The starting design is a 120-residue nanobody directed at a bacterial AraC family transcriptional regulator. Its three binding loops, CDR1, CDR2 and CDR3, join part of its framework in covering helices and loops near the target's C-terminus. All structures and effects described here come from computer prediction, not measurement.

Target sequence: MILLFCEIMRQYKDRQIFAGRRDIRQIMEILDYIEKNCLSITLKSTADHFGFHPNYLSSYIKKSTGQSFKELIIMQKMCQACFYLTNTEMPVYEIAEKIGYDNLGFFYKEFEKLYHMTPQTYRQLKI

Starting nanobody: QVQLQESGGGLVQPGGSLRLSCAASGLTVSTVTASWYRQAPGKERELVATTSATTGISQYADSVKGRFTISRDNAKNTVSLQMNSLKPEDTAVYYCNLIVIEDDNVYEYWGQGTQVTVSS

Predicted structure:
Amino acid sequence: MILLFCEIMRQYKDRQIFAGRRDIRQIMEILDYIEKNCLSITLKSTADHFGFHPNYLSSYIKKSTGQSFKELIIMQKMCQACFYLTNTEMPVYEIAEKIGYDNLGFFYKEFEKLYHMTPQTYRQLKI
Amino acid sequence: QVQLQESGGGLVQPGGSLRLSCAASGLTVSTVTASWYRQAPGKERELVATTSATTGISQYADSVKGRFTISRDNAKNTVSLQMNSLKPEDTAVYYCNLIVIEDDNVYEYWGQGTQVTVSS
């Protein structure tokens, strides 16, 4: 929860969208669920879990966070990658597999879209 | 066969400037993520600057922000590091690093290094 929420706040231009919302607890519960289960869930399965129609959940997530469900999944996977990069000596290809990428080149490109550097470079810069 | 050759190192006084160049053969620098690393005696190699092929955005180590600039010259097929306001702490061997992404594969290439010494 904290990692995904913090990453959303980092990416999101207008932080005031979260401020003043009565039901911030519900979006936090959804983000926590995504954080804990990102490797195994879909929009539909997540909607079923919370008792929502998929279209409602999709719109609610986008309105609440500025991100689509798919974007949140990618963001969480990349946050997990950063954890492994900074806290382990695990080879980058193993990290990619562990977070559900079977195409190493695609993992590199997705990581660069968020962090503007390669996973290996990230490991060096943060240390 | 890919080869990288760094040049432009040397001895310079504090406050001076140097421009490092990394010439590549066997690949095209416009399509790769390029980085400069450095290693001071007795220290671990550290990232100095990187420029992403995917986003075109450059990132810098905090110790060099505002003083160093990474750039590409596609006509000469080189990657450069402009180093201004040099300090004794910048003394190190500087290495060029290129990352090539081809479909499912990622390839990493290193140069042999060029010495930069900042001393009065």
């Amino acid at each position: 929860m904290i990692l995904l929420f913090c990453e959303i706040m980092r990416q999101y231009k207008d932080r005031q969208i979260f401020a003043g919302r009565r039901d911030i607890r519900q979006i936090m519960e959804i983000l926590d669920y995504i954080e804990k289960n990102c490797l195994s869930i879909t929009l539909k399965s997540t909607a079923d879990h919370f008792g929502f129609h998929p279209n409602y959940l999709s719109s609610y997530i986008k309105k609440s966070t500025g991100q689509s469900f798919k974007e949140l999944i990618i963001m969480q996977k990349m946050c997990q990658a950063c954890f492994y990069l900074t806290n382990t000596e695990m080879p980058v290809y193993e990290i990619a597999e562990k977070i559900g990428y079977d195409n190493l080149g695609f993992f590199y490109k997705e990581f660069e879209k968020l962090y503007h550097m390669t996973p290996q470079t990230y490991r060096q810069l943060k240390i | 066969q890919v080869q990288l050759q760094e040049s432009g190192g040397g001895l310079v006084q504090p406050g001076g400037s140097l421009r490092l160049s990394c010439a590549a053969s066997g690949l095209t620098v416009s399509t790769v993520t390029a980085s400069w690393y450095r290693q001071a005696p007795g220290k671990e190699r550290e990232l100095v600057a990187t420029t992403s092929a995917t986003t075109g955005i450059s990132q810098y180590a905090d110790s060099v922000k505002g003083r160093f600039t990474i750039s590409r010259d596609n006509a000469k097929n080189t990657v450069s590091l402009q180093m201004n306001s040099l300090k004794p702490e910048d003394t190190a061997v500087y290495y060029c690093n290129l990352i090539v992404i081809e479909d499912d594969n990622v390839y990493e290439y290193w140069g042999q290094g060029t010495q930069v010494t900042v001393s009065s």

Numbering is sequential along each chain, with no antibody scheme. Nanobody CDR1 and CDR2 hydrogen-bond to target Glu112, and CDR2 also covers target His116. CDR3 lies along target Leu104, Tyr108 and Lys109, while framework Tyr37 and Leu47 meet the helix carrying target Thr121. Every swap is in the nanobody, and each variant is compared with the baseline, the best design up to that point.

## Variant 1: positions 99 and 105

In CDR3, Ile99 rests against target Tyr108 and Thr118, while Asn105 has no lasting contact. What does Ile99Gln/Asn105Ser do?

Prediction: The modelled interface improves, and this becomes the baseline. Gln99 gives up Tyr108 but hydrogen-bonds to target Thr118 and Thr121, whose hydroxyls plausibly suit an amide. Ser105 stays clear, and the nanobody's Asp103 gains backbone hydrogen bonds to target Asn103 and Gly105. Neither swap is tested alone.

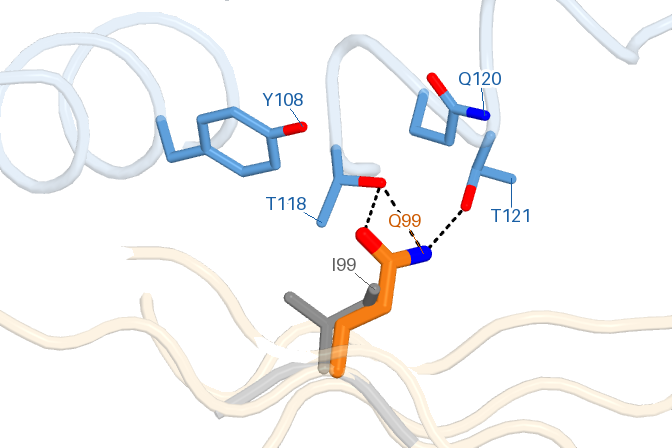
Ile99Gln near target Tyr108, Thr118 and Thr121, with the old side chain gray, the new one orange and target residues blue. Throughout, dashed lines are the polar contacts of just the one model drawn; some don't hold up in repeat predictions, and the text doesn't count them.

## Variant 2: positions 54 and 106

CDR2's Thr54 hydrogen-bonds to target Glu112 and touches Lys113; CDR3's Val106 sits against target Leu104 and Tyr108. How does Thr54Asp/Val106Glu fare?

Prediction: It is strongly disfavored by the calculation, which finds no reliable binding arrangement. Asp54 may repel Glu112, and Glu106 would bring charge onto a hydrophobic patch.

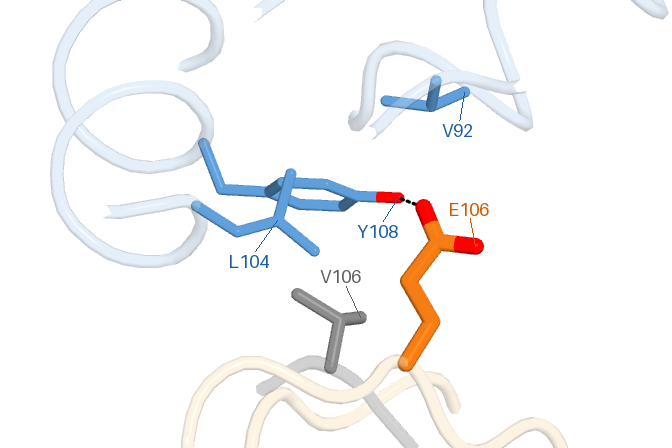
Val106Glu near target Val92, Leu104 and Tyr108.

## Variant 3: positions 53 and 106

Ala53 in CDR2 grazes target Glu112, and Val106 covers target Leu104 and Tyr108. What follows from Ala53Pro/Val106Ser?

Prediction: The modelled interaction gets much weaker. Pro53 still grazes Glu112, Ser106 only brushes Tyr108, and the nanobody's Thr54 loosens against the target. Serine is probably too small and polar for the patch, though proline could also strain CDR2.

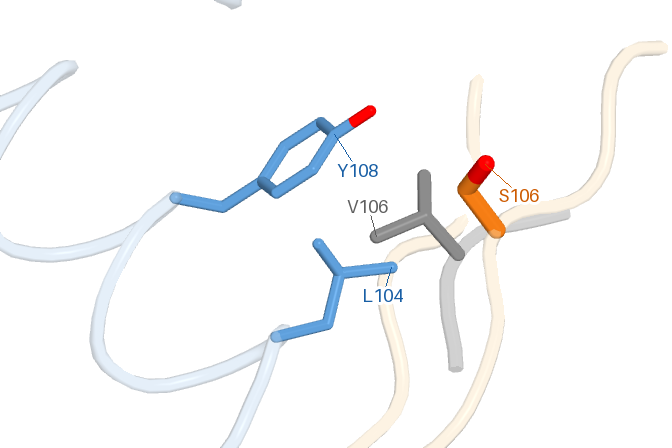
Val106Ser beside target Leu104 and Tyr108.

## Variant 4: positions 55 and 99

Thr55 in CDR2 touches target Lys113 and hydrogen-bonds to His116, while Gln99 bonds to target Thr118 and Thr121. What is the effect of Thr55Asn/Gln99Leu?

Prediction: The pair is predicted to destabilize the complex severely, leaving its geometry uncertain. Leucine cannot make glutamine's side-chain hydrogen bonds, a likely cost, although Asn55 changes alongside it.

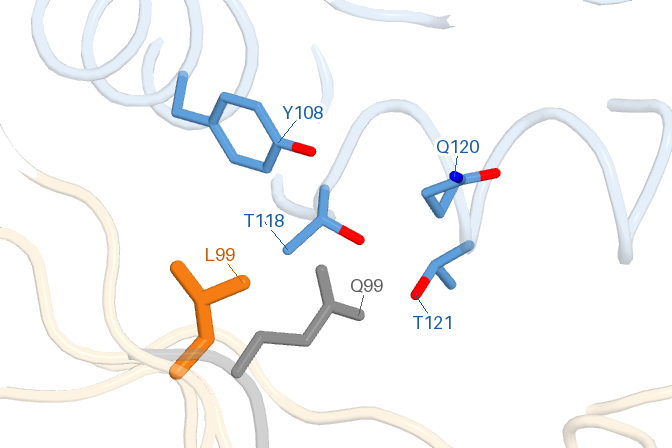
Gln99Leu near target Tyr108, Thr118 and Thr121.

## Variant 5: positions 35 and 103

CDR1's Ser35 just reaches target Thr121, and CDR3's Asp103 bonds through its backbone to target Asn103 and Gly105. How does Ser35Asp/Asp103Arg compare?

Prediction: The modelled interaction gets stronger, and both swaps enter the baseline. Asp35 hydrogen-bonds to Thr121, probably helped by its longer reach. Arg103 lies against Asn103 and makes backbone bonds with target Leu104 and Gly105. Either could supply the gain, which comes despite nanobody Tyr37 losing its hydrogen bond to target Gln124.

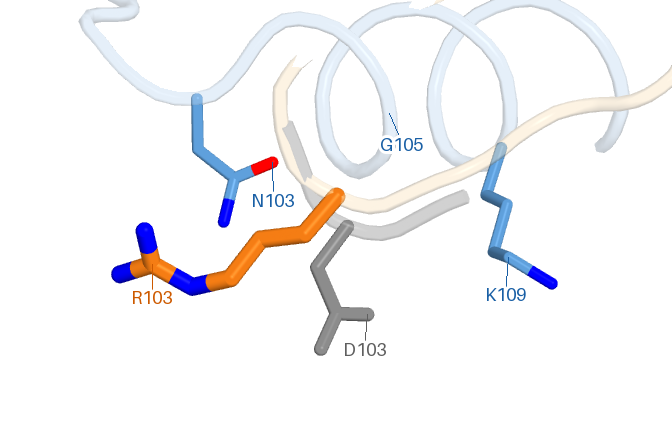
Asp103Arg near target Asn103, Gly105 and Lys109.

## Variant 6: positions 54 and 99

Thr54 hydrogen-bonds to target Glu112, and Gln99 to target Thr118 and Thr121. What happens with Thr54Tyr/Gln99Asn?

Prediction: The modelled interface deteriorates sharply. Tyr54 leans on target Lys109 and Glu112, and Asn99 touches Thr118, but neither keeps the old hydrogen bonds. Tyrosine's hydroxyl probably sits too far out, and asparagine's amide falls short.

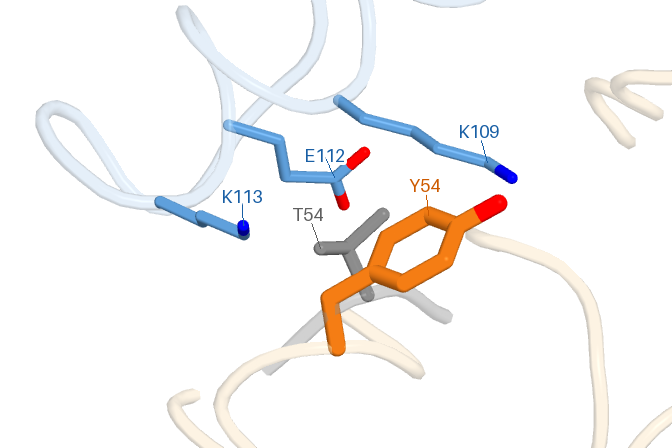
Thr54Tyr beside target Lys109, Glu112 and Lys113.

## Variant 7: positions 35, 50 and 55

Asp35 bonds to target Thr121, CDR2's Thr50 touches target Met117 and Thr121, and Thr55 bonds to target His116. What does Asp35His/Thr50Leu/Thr55Glu bring?

Prediction: The combination is predicted to be highly deleterious, and no dependable placement emerges. Histidine and leucine may crowd Thr121, while Glu55 adds negative charge near target Glu112.

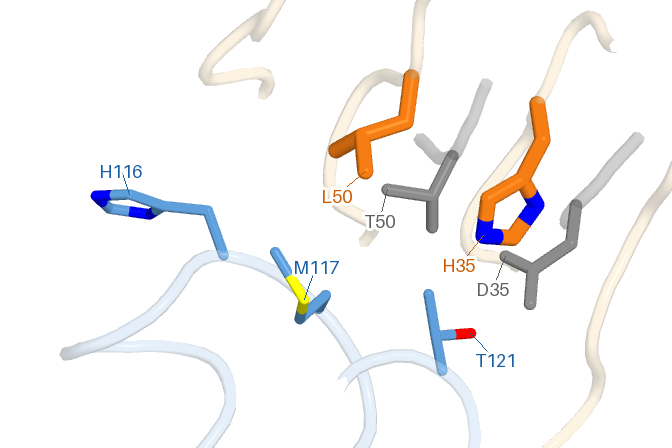
Thr50Leu and Asp35His near target His116, Met117 and Thr121.

## Variant 8: positions 100 and 101

Within CDR3, Val100 makes no regular contact, and Ile101 touches target Gly105 and Tyr108. How does Val100Asp/Ile101Met turn out?

Prediction: It is predicted to be neutral, so the baseline stands. Asp100 stays off the target, while the longer Met101 spans target Tyr108, Lys109 and Glu112. The loss of nanobody Arg103's backbone bond to Gly105 may offset that reach.

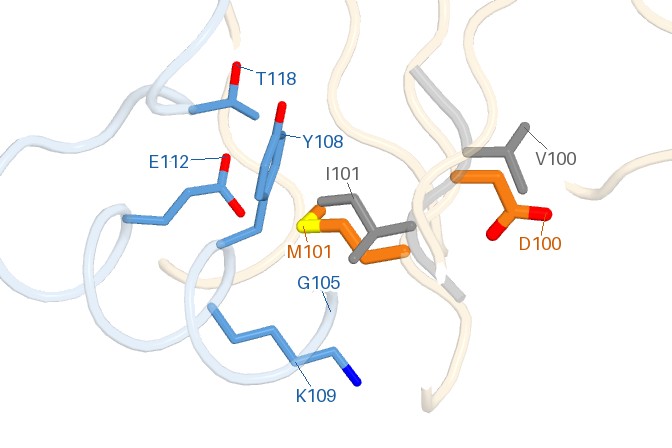
Ile101Met and Val100Asp, with target Gly105, Tyr108, Lys109 and Glu112.

## Variant 9: positions 32, 101 and 107

Neither CDR1's Val32 nor CDR3's Tyr107 consistently meets the target; Ile101 touches target Gly105 and Tyr108. What comes of Val32Ala/Ile101Met/Tyr107Pro?

Prediction: The set is predicted to stabilize the complex and becomes the baseline. Met101 again spans target Tyr108, Lys109 and Glu112, while Ala32 and Pro107 make no lasting contact. Since Met101 also appears in the neutral variant 8, the contacts do not explain the gain. Proline might steady CDR3.

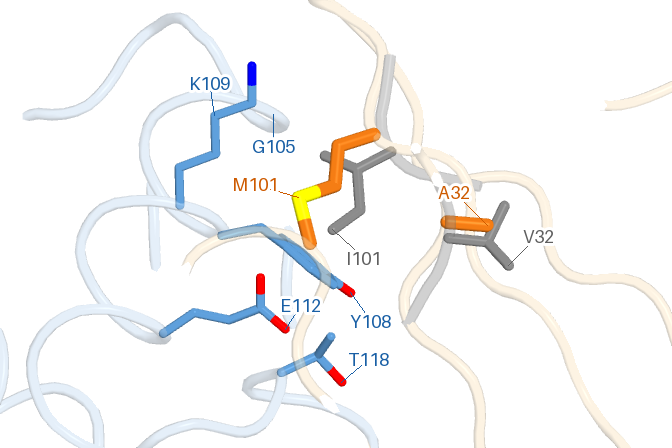
Ile101Met and Val32Ala, with target Gly105, Tyr108, Lys109 and Glu112.

## Variant 10: positions 104 and 106

CDR3's Asp104 skims target Asp102 and Leu104, and Val106 rests on target Leu104 and Tyr108. What does Asp104Ser/Val106Leu change?

Prediction: The calculation heavily disfavors it. Ser104 still skims Leu104, and Leu106 extends its contacts to target Val92 and Gln120. However, nanobody Thr54 loses target Lys113, and Met101 loses target Glu112. The larger leucine may shift the fit, though Ser104 cannot be excluded.

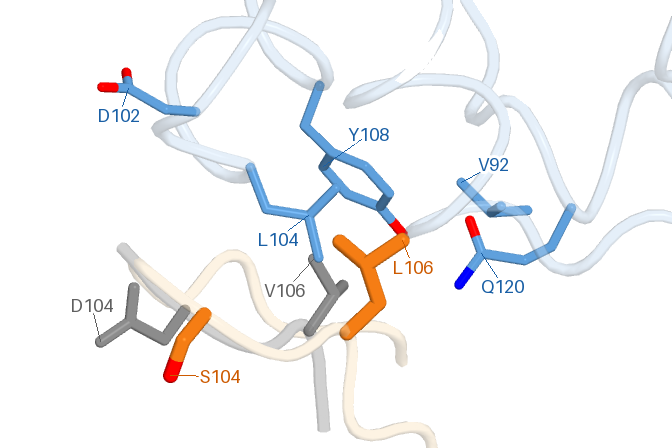
Val106Leu and Asp104Ser among target Val92, Asp102, Leu104, Tyr108 and Gln120.

## Variant 11: positions 33 and 103

CDR1's Thr33 hydrogen-bonds to target Glu112 and touches Thr118. Arg103 meets target Asn103 and the Leu104 backbone. How does Thr33Glu/Arg103Ser perform?

Prediction: The modelled interaction gets weaker. Glu33 still touches Thr118 but puts a negative charge beside Glu112, and Ser103 falls away from the target. Repulsion and lost contact probably both contribute.

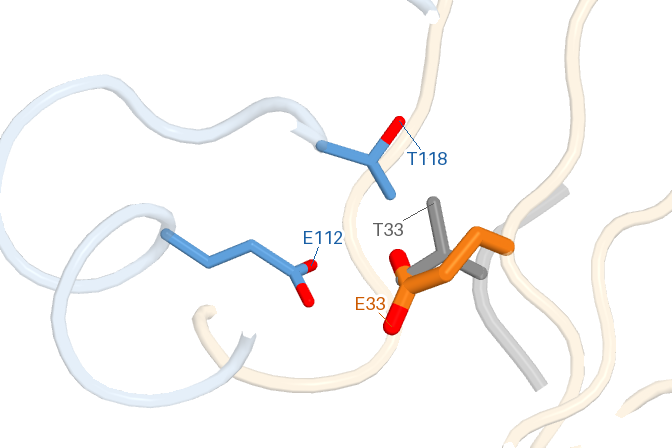
Thr33Glu beside target Glu112 and Thr118.

## Variant 12: positions 33, 52 and 103

Thr33 and CDR2's Ser52 both hydrogen-bond to target Glu112, and Arg103 lies against target Asn103. What results from Thr33Val/Ser52Thr/Arg103Tyr?

Prediction: The modelled interface deteriorates greatly. Tyr103 preserves arginine's contacts, but neither Val33 nor Thr52 bonds to Glu112, and nanobody Thr55 lets go of target His116. Valine lacks a hydroxyl, and threonine's extra methyl may misalign its own.

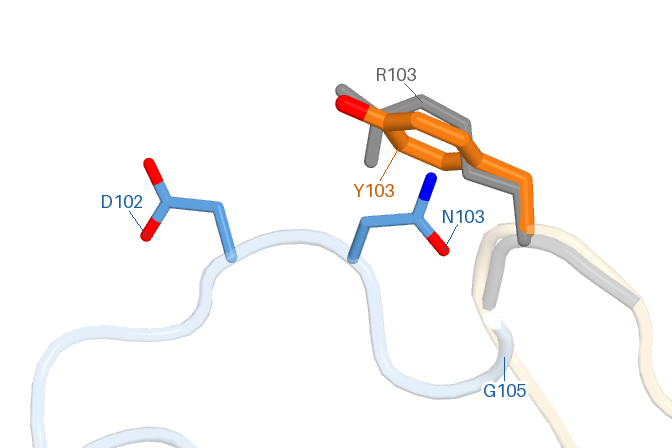
Arg103Tyr near target Asp102, Asn103 and Gly105.

## Variant 13: positions 53, 57 and 101

In CDR2, Ala53 grazes target Glu112 and Ile57 covers target His116; Met101 spans target Tyr108, Lys109 and Glu112. What about Ala53Asn/Ile57Ser/Met101Tyr?

Prediction: These swaps are predicted to destabilize the complex badly, with no trustworthy structure to inspect. Serine could leave His116 exposed, and a rigid tyrosine ring may not fit where methionine bends.

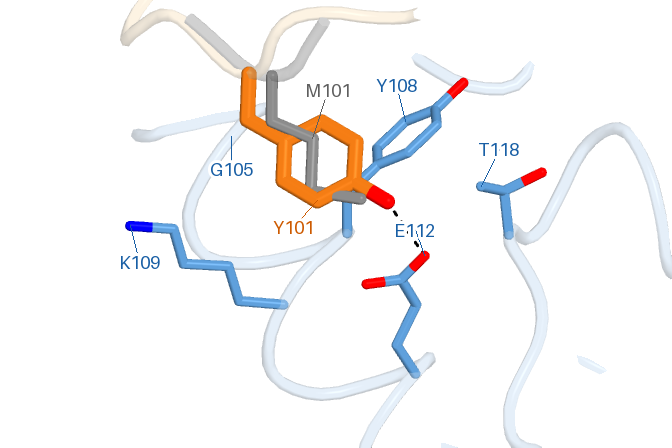
Met101Tyr near target Tyr108, Lys109 and Glu112.

## Variant 14: positions 33, 55 and 101

Thr33 bonds to target Glu112 and Thr55 to target His116, while Met101 lies along target Tyr108, Lys109 and Glu112. Where does Thr33Ser/Thr55Asn/Met101Ile land?

Prediction: The modelled interface is about as good as before, and the baseline is kept. Ser33 retains the Glu112 bond, Asn55 bonds to His116 and the Glu112 backbone, and Ile101 touches target Gly105, Tyr108 and Lys109. Each seems to preserve its predecessor's role, which points toward Leu99 as the trouble in variant 4.

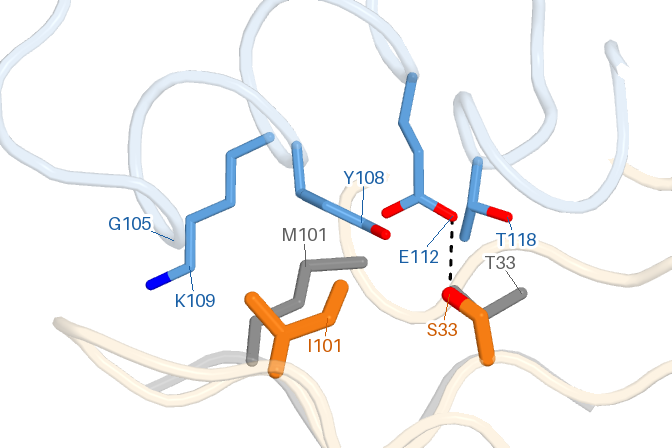
Met101Ile and Thr33Ser, with target Tyr108, Lys109, Glu112 and Thr118.

## Variant 15: positions 33 and 105

Thr33 bonds to target Glu112 and touches Thr118, while CDR3's Ser105 brushes target Leu104. What does Thr33Ser/Ser105Leu do?

Prediction: The calculation shows no real preference, so neither swap is kept. Ser33 loses Thr118 but holds Glu112, suggesting that the hydroxyl matters more than the methyl. Leu105 remains peripheral.

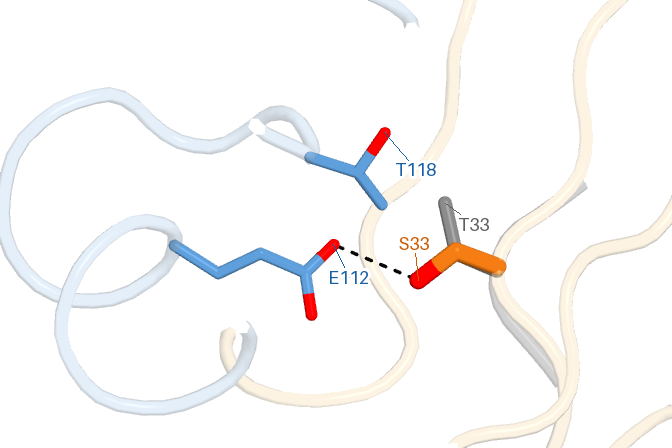
Thr33Ser beside target Glu112 and Thr118.

## Variant 16: positions 53 and 55

Ala53 lightly touches target Glu112, and Thr55 rests against and bonds to target His116. How does Ala53Leu/Thr55Gln fare?

Prediction: The pair is predicted to be deleterious. Leu53 bonds to Glu112 through its backbone, and Gln55 keeps the His116 bond while reaching target Lys113. However, nanobody Ser52 loses its Glu112 bond and His116 contact, so the added bulk may displace CDR2.

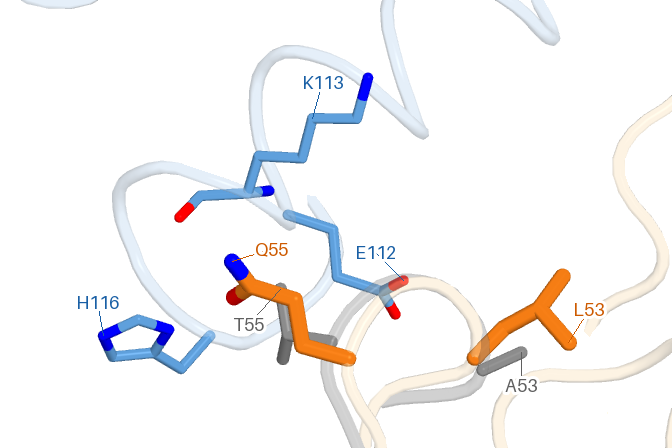
Thr55Gln and Ala53Leu near target Glu112, Lys113 and His116.

## Variant 17: positions 50, 54 and 108

Thr50 touches target Thr121, Thr54 bonds to target Glu112 between Lys109 and Lys113, and CDR3's Glu108 grazes target Gln120. What follows from Thr50Ile/Thr54Asn/Glu108Phe?

Prediction: The modelled interaction gets far weaker, and the nanobody has no well-defined position. Asparagine may fail to reproduce threonine's bonding geometry, or isoleucine may crowd Thr121; the effects cannot be separated.

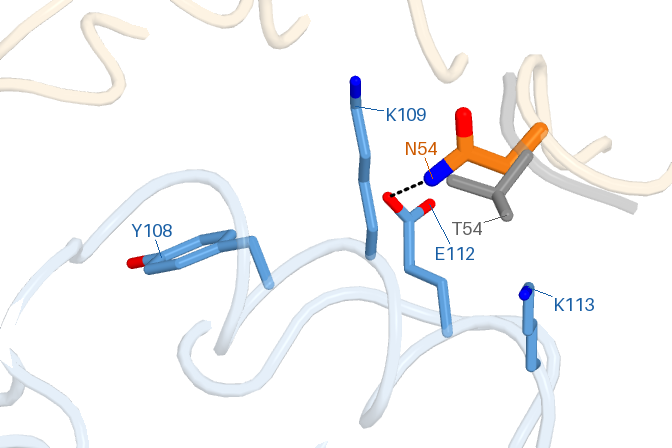
Thr54Asn near target Lys109, Glu112 and Lys113.

## Variant 18: positions 33 and 35

In CDR1, Thr33 bonds to target Glu112 and Asp35 to target Thr121. What is the effect of Thr33Lys/Asp35His?

Prediction: It is strongly disfavored by the calculation, and no convincing complex forms. Lysine complements Glu112 in charge but may be too long here. His35, also present in variant 7, may be too bulky.

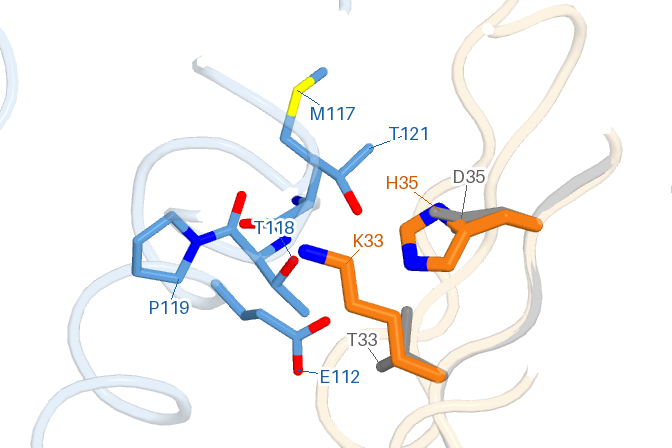
Thr33Lys and Asp35His laid onto the baseline's pose, near target Glu112, Thr118 and Thr121.

## What this target wants

The best design is variant 9, which carries Val32Ala/Ser35Asp/Ile99Gln/Ile101Met/Asp103Arg/Asn105Ser/Tyr107Pro. Its modelled interface is far better than the starting one, though predicted with only moderate confidence.

Final nanobody: QVQLQESGGGLVQPGGSLRLSCAASGLTVSTATADWYRQAPGKERELVATTSATTGISQYADSVKGRFTISRDNAKNTVSLQMNSLKPEDTAVYYCNLQVMERDSVPEYWGQGTQVTVSS

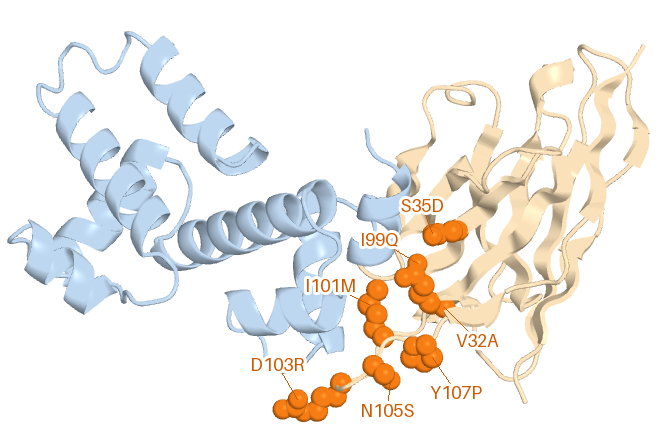
The whole final complex, with the target pale blue, the nanobody pale orange and side chains that differ from the start as orange spheres.

Because swaps always come in groups, preferences at single positions are inferences. Around target Glu112, the predictions favor small hydroxyl side chains: threonine or serine at nanobody position 33, Ser52 and Thr54. Target His116 suits a compact polar residue at 55, threonine or asparagine, with Ile57 alongside. Target Thr118 and Thr121 are best met by Gln99, with Asp35 also bonding to Thr121 and Tyr37, Leu47 and Thr50 covering that helix.

On the CDR3 side, the predictions favor Val106 against target Leu104 and Tyr108, methionine or isoleucine at 101, and backbone hydrogen bonds from positions 102 and 103 to target Gly105 and Leu104. Position 105 appears tolerant.

They disfavor acidic residues facing target Glu112, extra bulk at nanobody positions 50 and 53, histidine at 35, and polar or larger replacements for Val106. Keeping the close-fitting hydrogen bonds appears to matter more than reaching additional target residues.